# Antibody swaps against a Bacteroidota heme-binding protein

The target is a heme-binding protein from Bacteroidota: MPKTTFKITYNEAKMLMNEAVKSANHHNVPGAIAIVDEGGHLLLLESLDNTMSSASKIAIGKAATAAAFKRPTMDIEKVVLEGRTPMLVLDSVTVESYVPLKGGYPIWYEGKLVGAIAVAGTMDAEMDEVVVLEALKNKTW

The starting antibody Fv, numbered sequentially along each chain: VH: QVQLVQSGAEVKKPGASVKVSCKAFGYFDGRYYIHWVRQAPGQGLEWVGWIDFHDGVTRYAQKFQGRVTMTRDTSISTAYMELSRLRSDDTAVYYCARSTFSHGGGMESWGQGTMVTVSS VL: DIQMTQSPSSVSASVGDRVTIACQASQYIGLDLNWYQQRPGKAPQLLIYKAKILDSGVPSRFSGSGSGTDFTLTINSLQPEDFATYYCQQVNSLPPTFGGGTKLEIK

Predicted complex (target, then binder):
């Protein structure tokens, strides 16, 4: 039997985006923030002032990667750093914008994947992670 | 909001085994892990291992490898820890704790603890 | 294994004081550091994750700072319910390891 699932709507994505922007501003983190649906398709993108020109595409890629793997992109980055370098070529079979760099997280609703959110804007990405996780903590739905 | 409820206290003799259960109540936020953490009387916290509740894959601390088995039953949202060949220094409170990606791997919910006493 | 060293092992303070607790990792862990509070006879409770994010329901008098190897938990305006043992924990690498704990006692 097919399983019932949920679709993230624009309103839920916008509420989560607003929390991510609030967190980025609070921590003075420049960046682009992307939210995608469960298939990795872009729903919202916000590029904050003083963001690197590449940040928008990187954020979209991180979010799509998190959705495709149902895992934080930091987990994939860690596997690559540990020497499993064939993971770098998975873009041909997973998602077109495969970005195995920390800063992207799946979004779950009642145990079902409904999308992903990512931040790209700092070189070490540690604060990108804080912005994403703080937004997810403050998610009201 | 997840609540974890553990089975009751156990008294065991050296050489025996103990199996502690941990039942989850509430919402499940996708993929999560059930950790087991113990605390000997007057001591700090010691990680025993975890089970990925989604796929059943386990990882154990080296000192428990070969003596601990962690399992789960997804139909009743329950995780189990079985520790064999018990010795007196296994006397501790054993906690289960849940972690998710959304809390950066933090153990966001804890069971009440199960006292396991190993005495001759 | 990554070793986590907490200091001090105990601290005495009065209600209203500002208290800081330090935690040092034996290697770089980024921001993969959690703080827990354990009241006597109770299970630990998550306070802070990713070094800096307060868990839901945690009072704003708690804050976390630091990155890399050196981390601090700060309690501003200490309250009676804050007398407990505090543990840091790294989750950068398996096995996740805890600090030895800091017992906060009323003066």
């Amino acid at each position: 039997m097919p399983k019932t699932t949920f679709k993230i709507t624009y309103n839920e994505a916008k509420m989560l985006m607003n929390e991510a922007v609030k967190s980025a501003n609070h921590h003075n983190v420049p960046g682009a923030i992307a939210i995608v649906d469960e298939g990795g398709h872009l729903l919202l993108l916000e590029s904050l002032d003083n963001t690197m020109s590449s940040a928008s595409k990187i954020a979209i890629g991180k979010a799509a990667t998190a959705a495709a793997f149902k895992r934080p992109t930091m987990d994939i980055e860690k596997v690559v750093l540990e020497g499993r370098t064939p993971m770098l070529v998975l873009d041909s079979v997973t998602v077109e914008s495969y970005v195995p760099l920390k800063g992207g997280y799946p979004i779950w609703y009642e145990g079902k994947l409904v999308g992903a959110i990512a931040v790209a804007g700092t070189m070490d990405a540690e604060m990108d992670e804080v912005v994403v996780l703080e937004a997810l903590k403050n998610k009201t739905w | 909001q997840v609540q974890l409820v553990q089975s009751g206290a156990e008294v065991k003799k050296p050489g025996a085994s103990v199996k502690v259960s941990c039942k989850a109540f509430g919402y499940f936020d996708g993929r999560y892990y059930i950790h087991w953490v113990r605390q000997a009387p007057g001591q700090g916290l010691e990680w025993v291992g975890w089970i990925d509740f989604h796929d059943g894959v386990t990882r154990y601390a080296q000192k428990f490898q070969g003596r601990v088995t962690m399992t789960r039953d997804t139909s009743i949202s329950t995780a189990y820890m079985e520790l064999s060949r018990l010795r007196s220094d296994d006397t501790a409170v054993y906690y289960c704790a849940r972690s998710t990606f959304s809390h950066g791997g933090g153990m966001e919910s804890w069971g009440q603890g199960t006292m396991v006493t190993v005495s001759s | 294994d990554i070793q986590m060293t907490q200091s001090p092992s105990s601290v005495s303070a009065s209600v209203g004081d500002r208290v800081t607790i330090a935690c040092q990792a034996s290697q770089y862990i980024g921001l993969d550091l959690n703080w827990y509070q354990q009241r006597p006879g109770k299970a630990p409770q998550l306070l802070i994750y990713k070094a800096k994010i307060l868990d839901s329901g945690v009072p704003s008098r708690f804050s976390g700072s630091g990155s890399g190897t050196d981390f601090t938990l700060t309690i501003n305006s200490l309250q009676p319910e804050d007398f407990a043992t505090y543990y840091c924990q790294q989750v950068n690498s398996l096995p996740p390891t805890f600090g030895g704990g800091t017992k906060l006692e009323i003066k």

All structures and binding outcomes here are computed predictions, not laboratory measurements.

## The heavy-chain loops

The first mutant, heavy-chain Y27H/F101M, leaves predicted affinity about the same. In CDR-H1, Y27 only grazes target E110, and histidine makes no lasting contact. In CDR-H3, F101 rests against target P72 and Y105, while methionine keeps P72 and trades Y105 for M74, perhaps an even exchange of hydrophobic contacts. A backbone hydrogen bond between heavy-chain F28 and target G111 disappears. The starting sequence remains the working design.

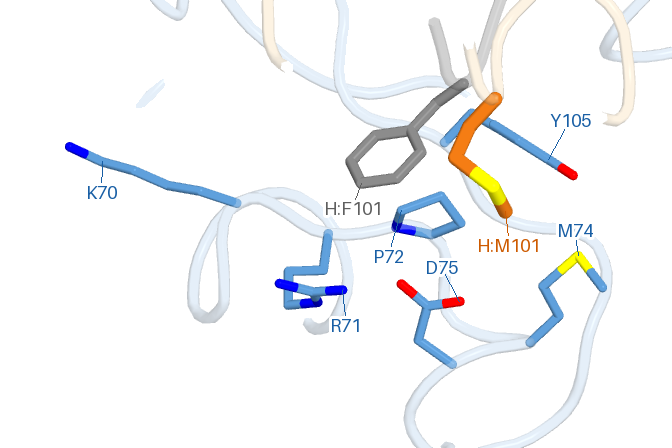
Heavy-chain F101M near target P72, M74 and Y105, with the old side chain gray, the new one orange and target residues blue. Each close-up shows one of several predicted models, with close polar atoms joined by dashes; some don't hold up in repeat predictions, and the text doesn't count them.

Heavy-chain Y27R also brings no real predicted change. Arginine lies more fully against target E110 than tyrosine does, and light-chain K50 gains a salt bridge to target E126, but the heavy-chain F28 backbone bond goes again. The swap is not kept.

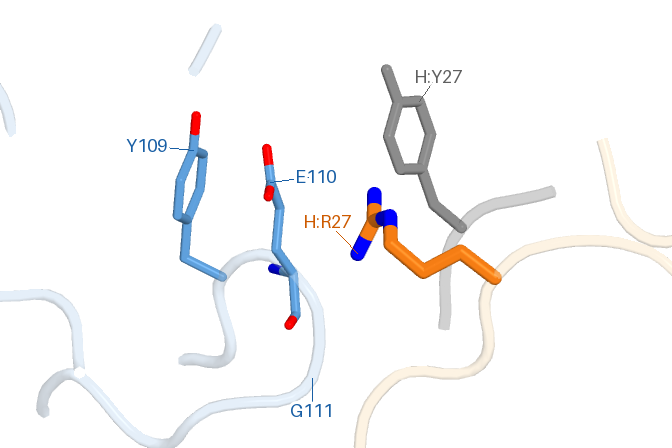
Heavy-chain Y27R beside target Y109, E110 and G111.

## The light chain along the target helix

Light-chain Y49D, in the framework next to CDR-L2, is expected to reduce affinity. Tyrosine brushes target L133 and K137, whereas aspartate forms a salt bridge with K137. Some contacts appear elsewhere, but light-chain I53 loses its packing against target L133 and E134, and the heavy-chain F28 bond is lost. The new charge pair may not repay the disturbed packing along the helix, and the tyrosine stays.

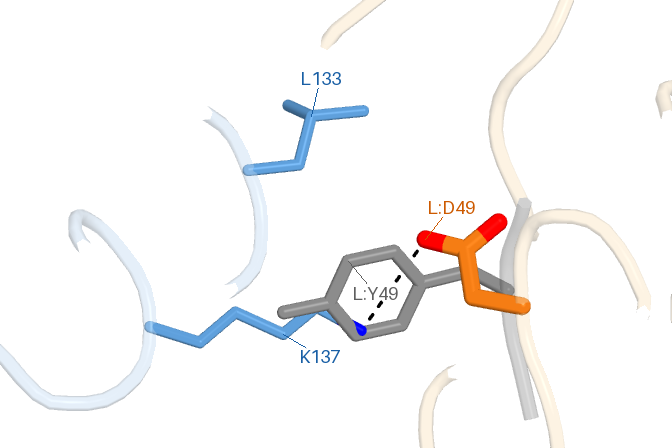
Light-chain Y49D with target L133 and K137.

Pairing heavy-chain D29W in CDR-H1 with light-chain L31M in CDR-L1 gives a predicted loss. Heavy-chain D29 skims target W108 and G111, while tryptophan settles against E110 and G111. Light-chain L31 leans on target E126; methionine keeps that contact, adds a backbone hydrogen bond to it and reaches target M127 and V130. The heavy-chain F28 bond goes, but it also goes in the neutral mutants. The contacts do not explain this result, and neither swap is kept.

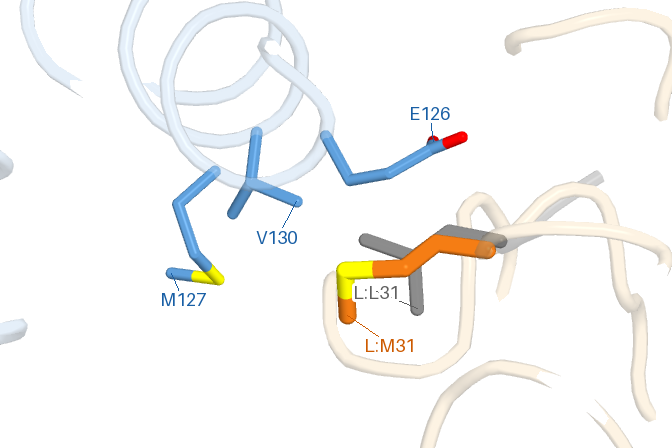
Light-chain L31M near target E126, M127 and V130.

Light-chain I53H, in CDR-L2, is expected to reduce affinity sharply. Isoleucine nestles among target V130, L133, E134 and K137. With histidine, the complex cannot be modelled reliably, so there are no new contacts to read. A flat, polar ring is probably a poor match for a patch made of hydrophobic side chains and the carbon stems of charged ones.

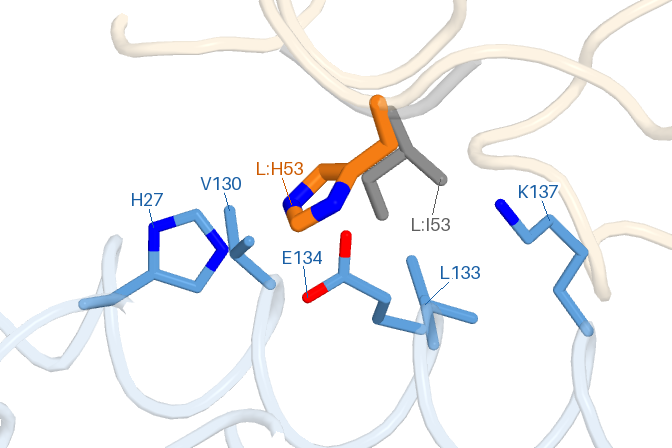
Light-chain I53H laid onto the working design's pose, with target V130, L133, E134 and K137.

For light-chain L31I/K50R, the result is a large predicted loss. In the working design, L31 contacts target E126, while K50 in CDR-L2 forms a salt bridge with target E129 and lies against L133. The mutant's placement on the target is too uncertain to interpret. Both swaps look conservative, yet isoleucine branches closer to the backbone and arginine has a bulkier tip. Either could matter, and the working design is still the starting one.

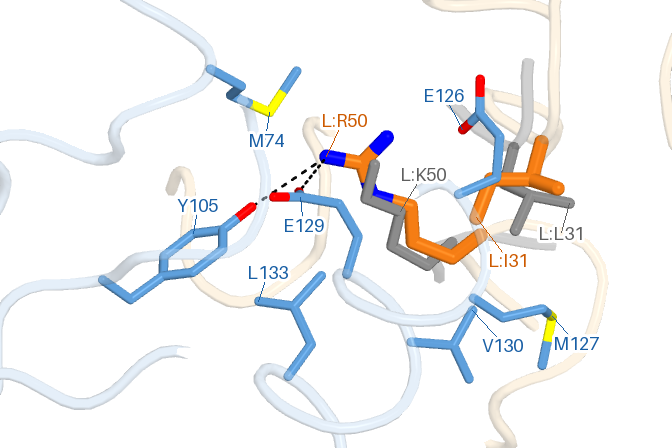
Light-chain L31I/K50R with target E126, E129 and L133.

## CDR-H3, CDR-L2 and their neighbours

Heavy-chain F101H together with light-chain S56R is expected to enhance affinity. Histidine keeps the phenylalanine's contact with target P72, gives up Y105 and adds a hydrogen bond to D75. In CDR-L2, serine hardly reaches target K137, but the longer arginine donates a hydrogen bond to its backbone. Either polar contact could account for the gain, which comes despite losing the heavy-chain F28 bond. Both swaps enter the working design.

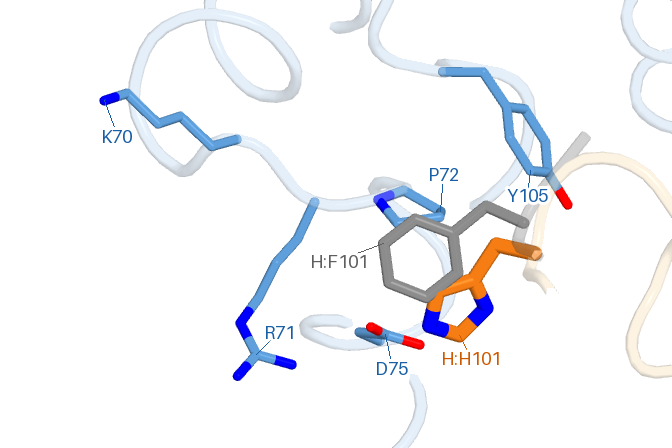
Heavy-chain F101H near target P72, D75 and Y105.

Combining heavy-chain Y27H with light-chain R56E produces a predicted loss. In the updated working design, heavy-chain Y27 lies against target E110 and G111 and hydrogen-bonds to their backbone; histidine retains only the packing with E110. Glutamate loses the arginine's bond to target K137, as expected of a side chain that cannot donate to a backbone carbonyl. Heavy-chain D29 also slips off target W108, and light-chain I53 off target K137. The swaps' effects cannot be separated, and both are dropped.

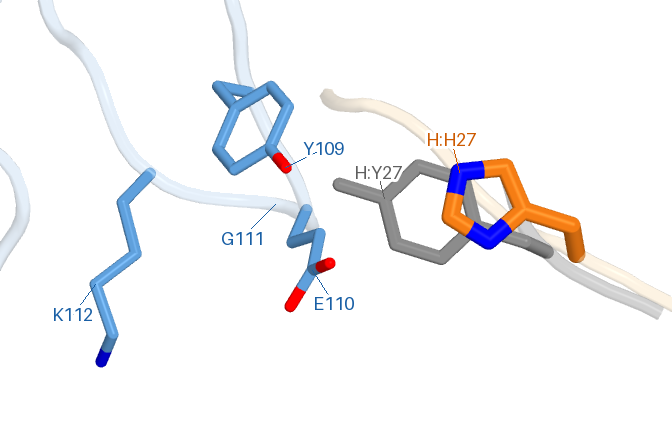
Heavy-chain Y27H beside target E110, G111 and K112.

Light-chain K52M, alone in CDR-L2, yields a predicted gain. Lysine touches target M127, while methionine covers both M127 and V130. An uncharged, flexible side chain plausibly suits this hydrophobic part of the helix better. The heavy chain shifts too: F28 regains its backbone bond and H101 meets target Y105, while Y27 loses its hydrogen bonds. The swap is carried forward.

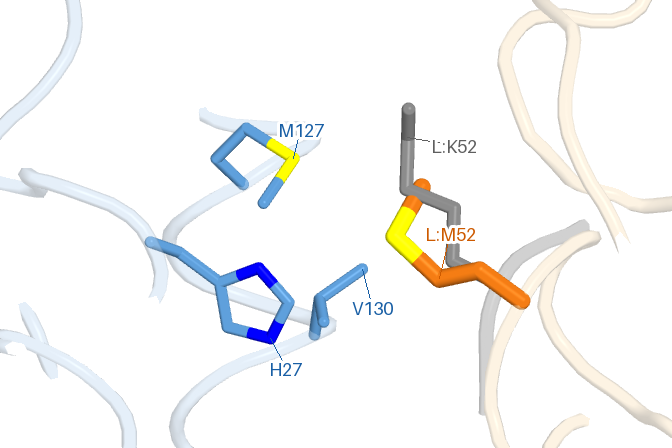
Light-chain K52M with target H27, M127 and V130.

In CDR-H3, heavy-chain H101P/S102Y is expected to enhance affinity. Proline holds on to target P72 but gives up the histidine's contacts with Y105 and D75. Serine only grazes target L133, whereas tyrosine fits against Y105, P106, W108 and L136, hydrogen-bonding to W108 and the P106 backbone. Its ring and hydroxyl seem well matched to this strand, though proline may also help by stiffening the loop.

Elsewhere, heavy-chain Y27 recovers its hydrogen bonds as F28 loses its own. Light-chain K50 and N92 lose their links to target E129 and K78, respectively. The working design takes both swaps.

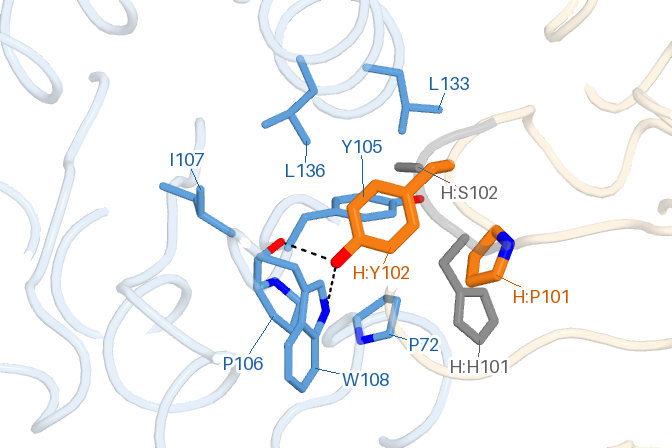
Heavy-chain H101P/S102Y among target P72, Y105, P106, W108 and L136.

## Around the target's loops, strand and helix

Predicted affinity is essentially unchanged by heavy-chain R31Y/M107F. In CDR-H1, R31 sits near another positive charge, target R71. Tyrosine removes that pairing, rests against target R71 and P72, and hydrogen-bonds to D75. Heavy-chain position 107, in CDR-H3, makes no persistent target contact with either side chain. The contacts leave the lack of a gain unexplained, and the mutant is set aside.

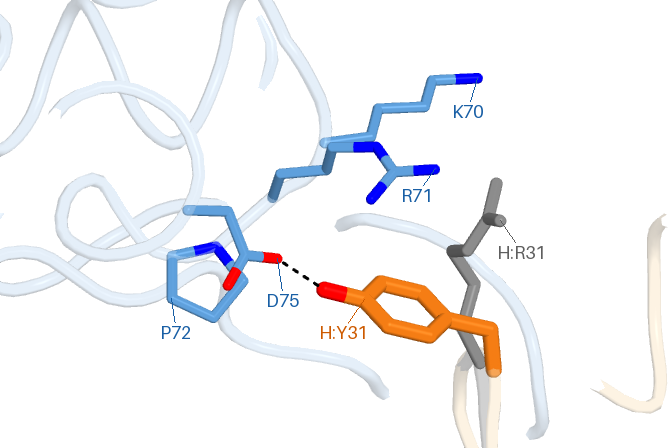
Heavy-chain R31Y near target R71, P72 and D75.

The light-chain framework swap Y49R causes a large predicted loss. Tyrosine lightly touches target L133 and K137, and arginine brushes only K137. Light-chain K50 and N92 regain their earlier links, but heavy-chain Y102 loses target L136 and heavy-chain Y27 loses its bond to target G111. Since aspartate and arginine both fare worse here, the neutral ring may support the surrounding interface. It stays in place.

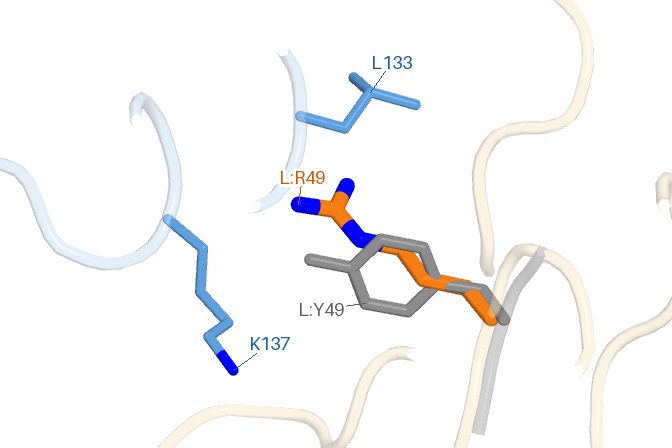
Light-chain Y49R with target L133 and K137.

Heavy-chain D29F/Y102L is expected to reduce affinity greatly. D29 now lies against target W108 and hydrogen-bonds to the G111 backbone; phenylalanine instead rests on target E110 and G111. Leucine only skims target Y105, L133 and L136, without the tyrosine's close packing or hydrogen bonds. Hydrophobic bulk seems insufficient at one or both positions, even with the salt bridge from light-chain K50 to target E129 restored. Neither swap is kept.

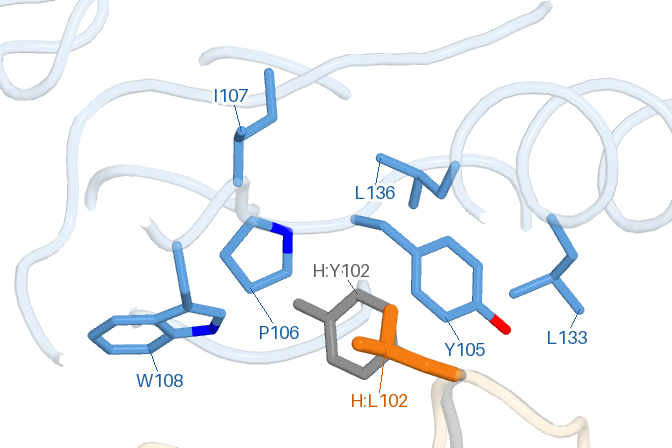
Heavy-chain Y102L among target Y105, P106, W108 and L136.

Heavy-chain Y102S with light-chain I53L gives a predicted loss. Serine gives up the tyrosine's network along the strand for a faint contact with target L133. Leucine keeps the isoleucine's contacts with target V130, L133 and E134 but misses K137. Heavy-chain Y27 loses its bond to target G111, while the salt bridge to target E129 returns. The missing tyrosine looks the likelier cause, although this mutant does not isolate it.

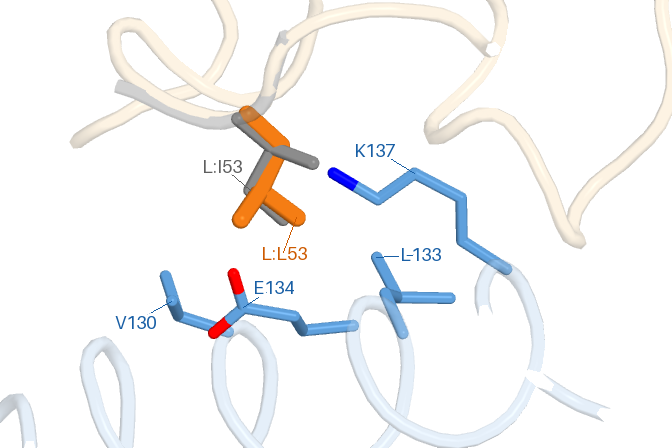
Light-chain I53L with target V130, L133, E134 and K137.

## The whole interface

The best design carries heavy-chain F101P/S102Y and light-chain K52M/S56R, a large predicted gain over the start with a confidently modelled interface: VH: QVQLVQSGAEVKKPGASVKVSCKAFGYFDGRYYIHWVRQAPGQGLEWVGWIDFHDGVTRYAQKFQGRVTMTRDTSISTAYMELSRLRSDDTAVYYCARSTPYHGGGMESWGQGTMVTVSS VL: DIQMTQSPSSVSASVGDRVTIACQASQYIGLDLNWYQQRPGKAPQLLIYKAMILDRGVPSRFSGSGSGTDFTLTINSLQPEDFATYYCQQVNSLPPTFGGGTKLEIK

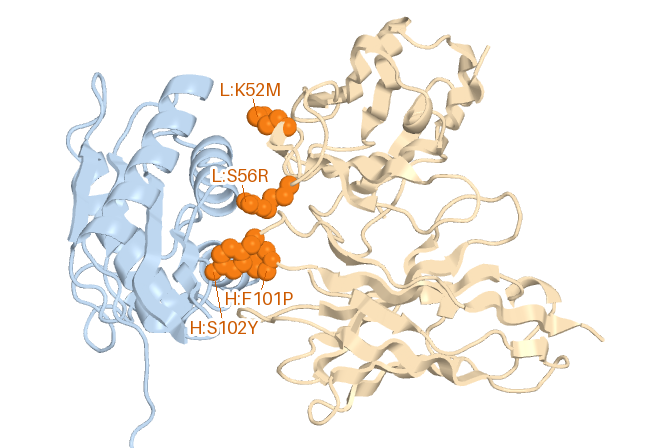
The final complex, with the target pale blue, the antibody pale orange and side chains that differ from the start as orange spheres.

Along the target helix, the predictions favor nonpolar light-chain side chains: methionine at 52 against target M127 and V130, and isoleucine at 53 between target V130 and K137. Nearby, light-chain K50 pairs with a target glutamate, and light-chain R56 offers a hydrogen bond to the backbone of target K137.

On the heavy chain, they favor tyrosine at 102, which both packs and hydrogen-bonds around target P106 and W108, together with proline at 101 against target P72. Heavy-chain Y27 and D29 supply hydrogen bonds to the backbone of the target's E110–G111 loop.

The predictions argue against a charge at light-chain 49, histidine at light-chain 53, the light-chain L31I/K50R pair and combinations that remove heavy-chain Y102. An extra salt bridge is not enough reason to keep a swap, since several mutants gain one and still lose predicted affinity.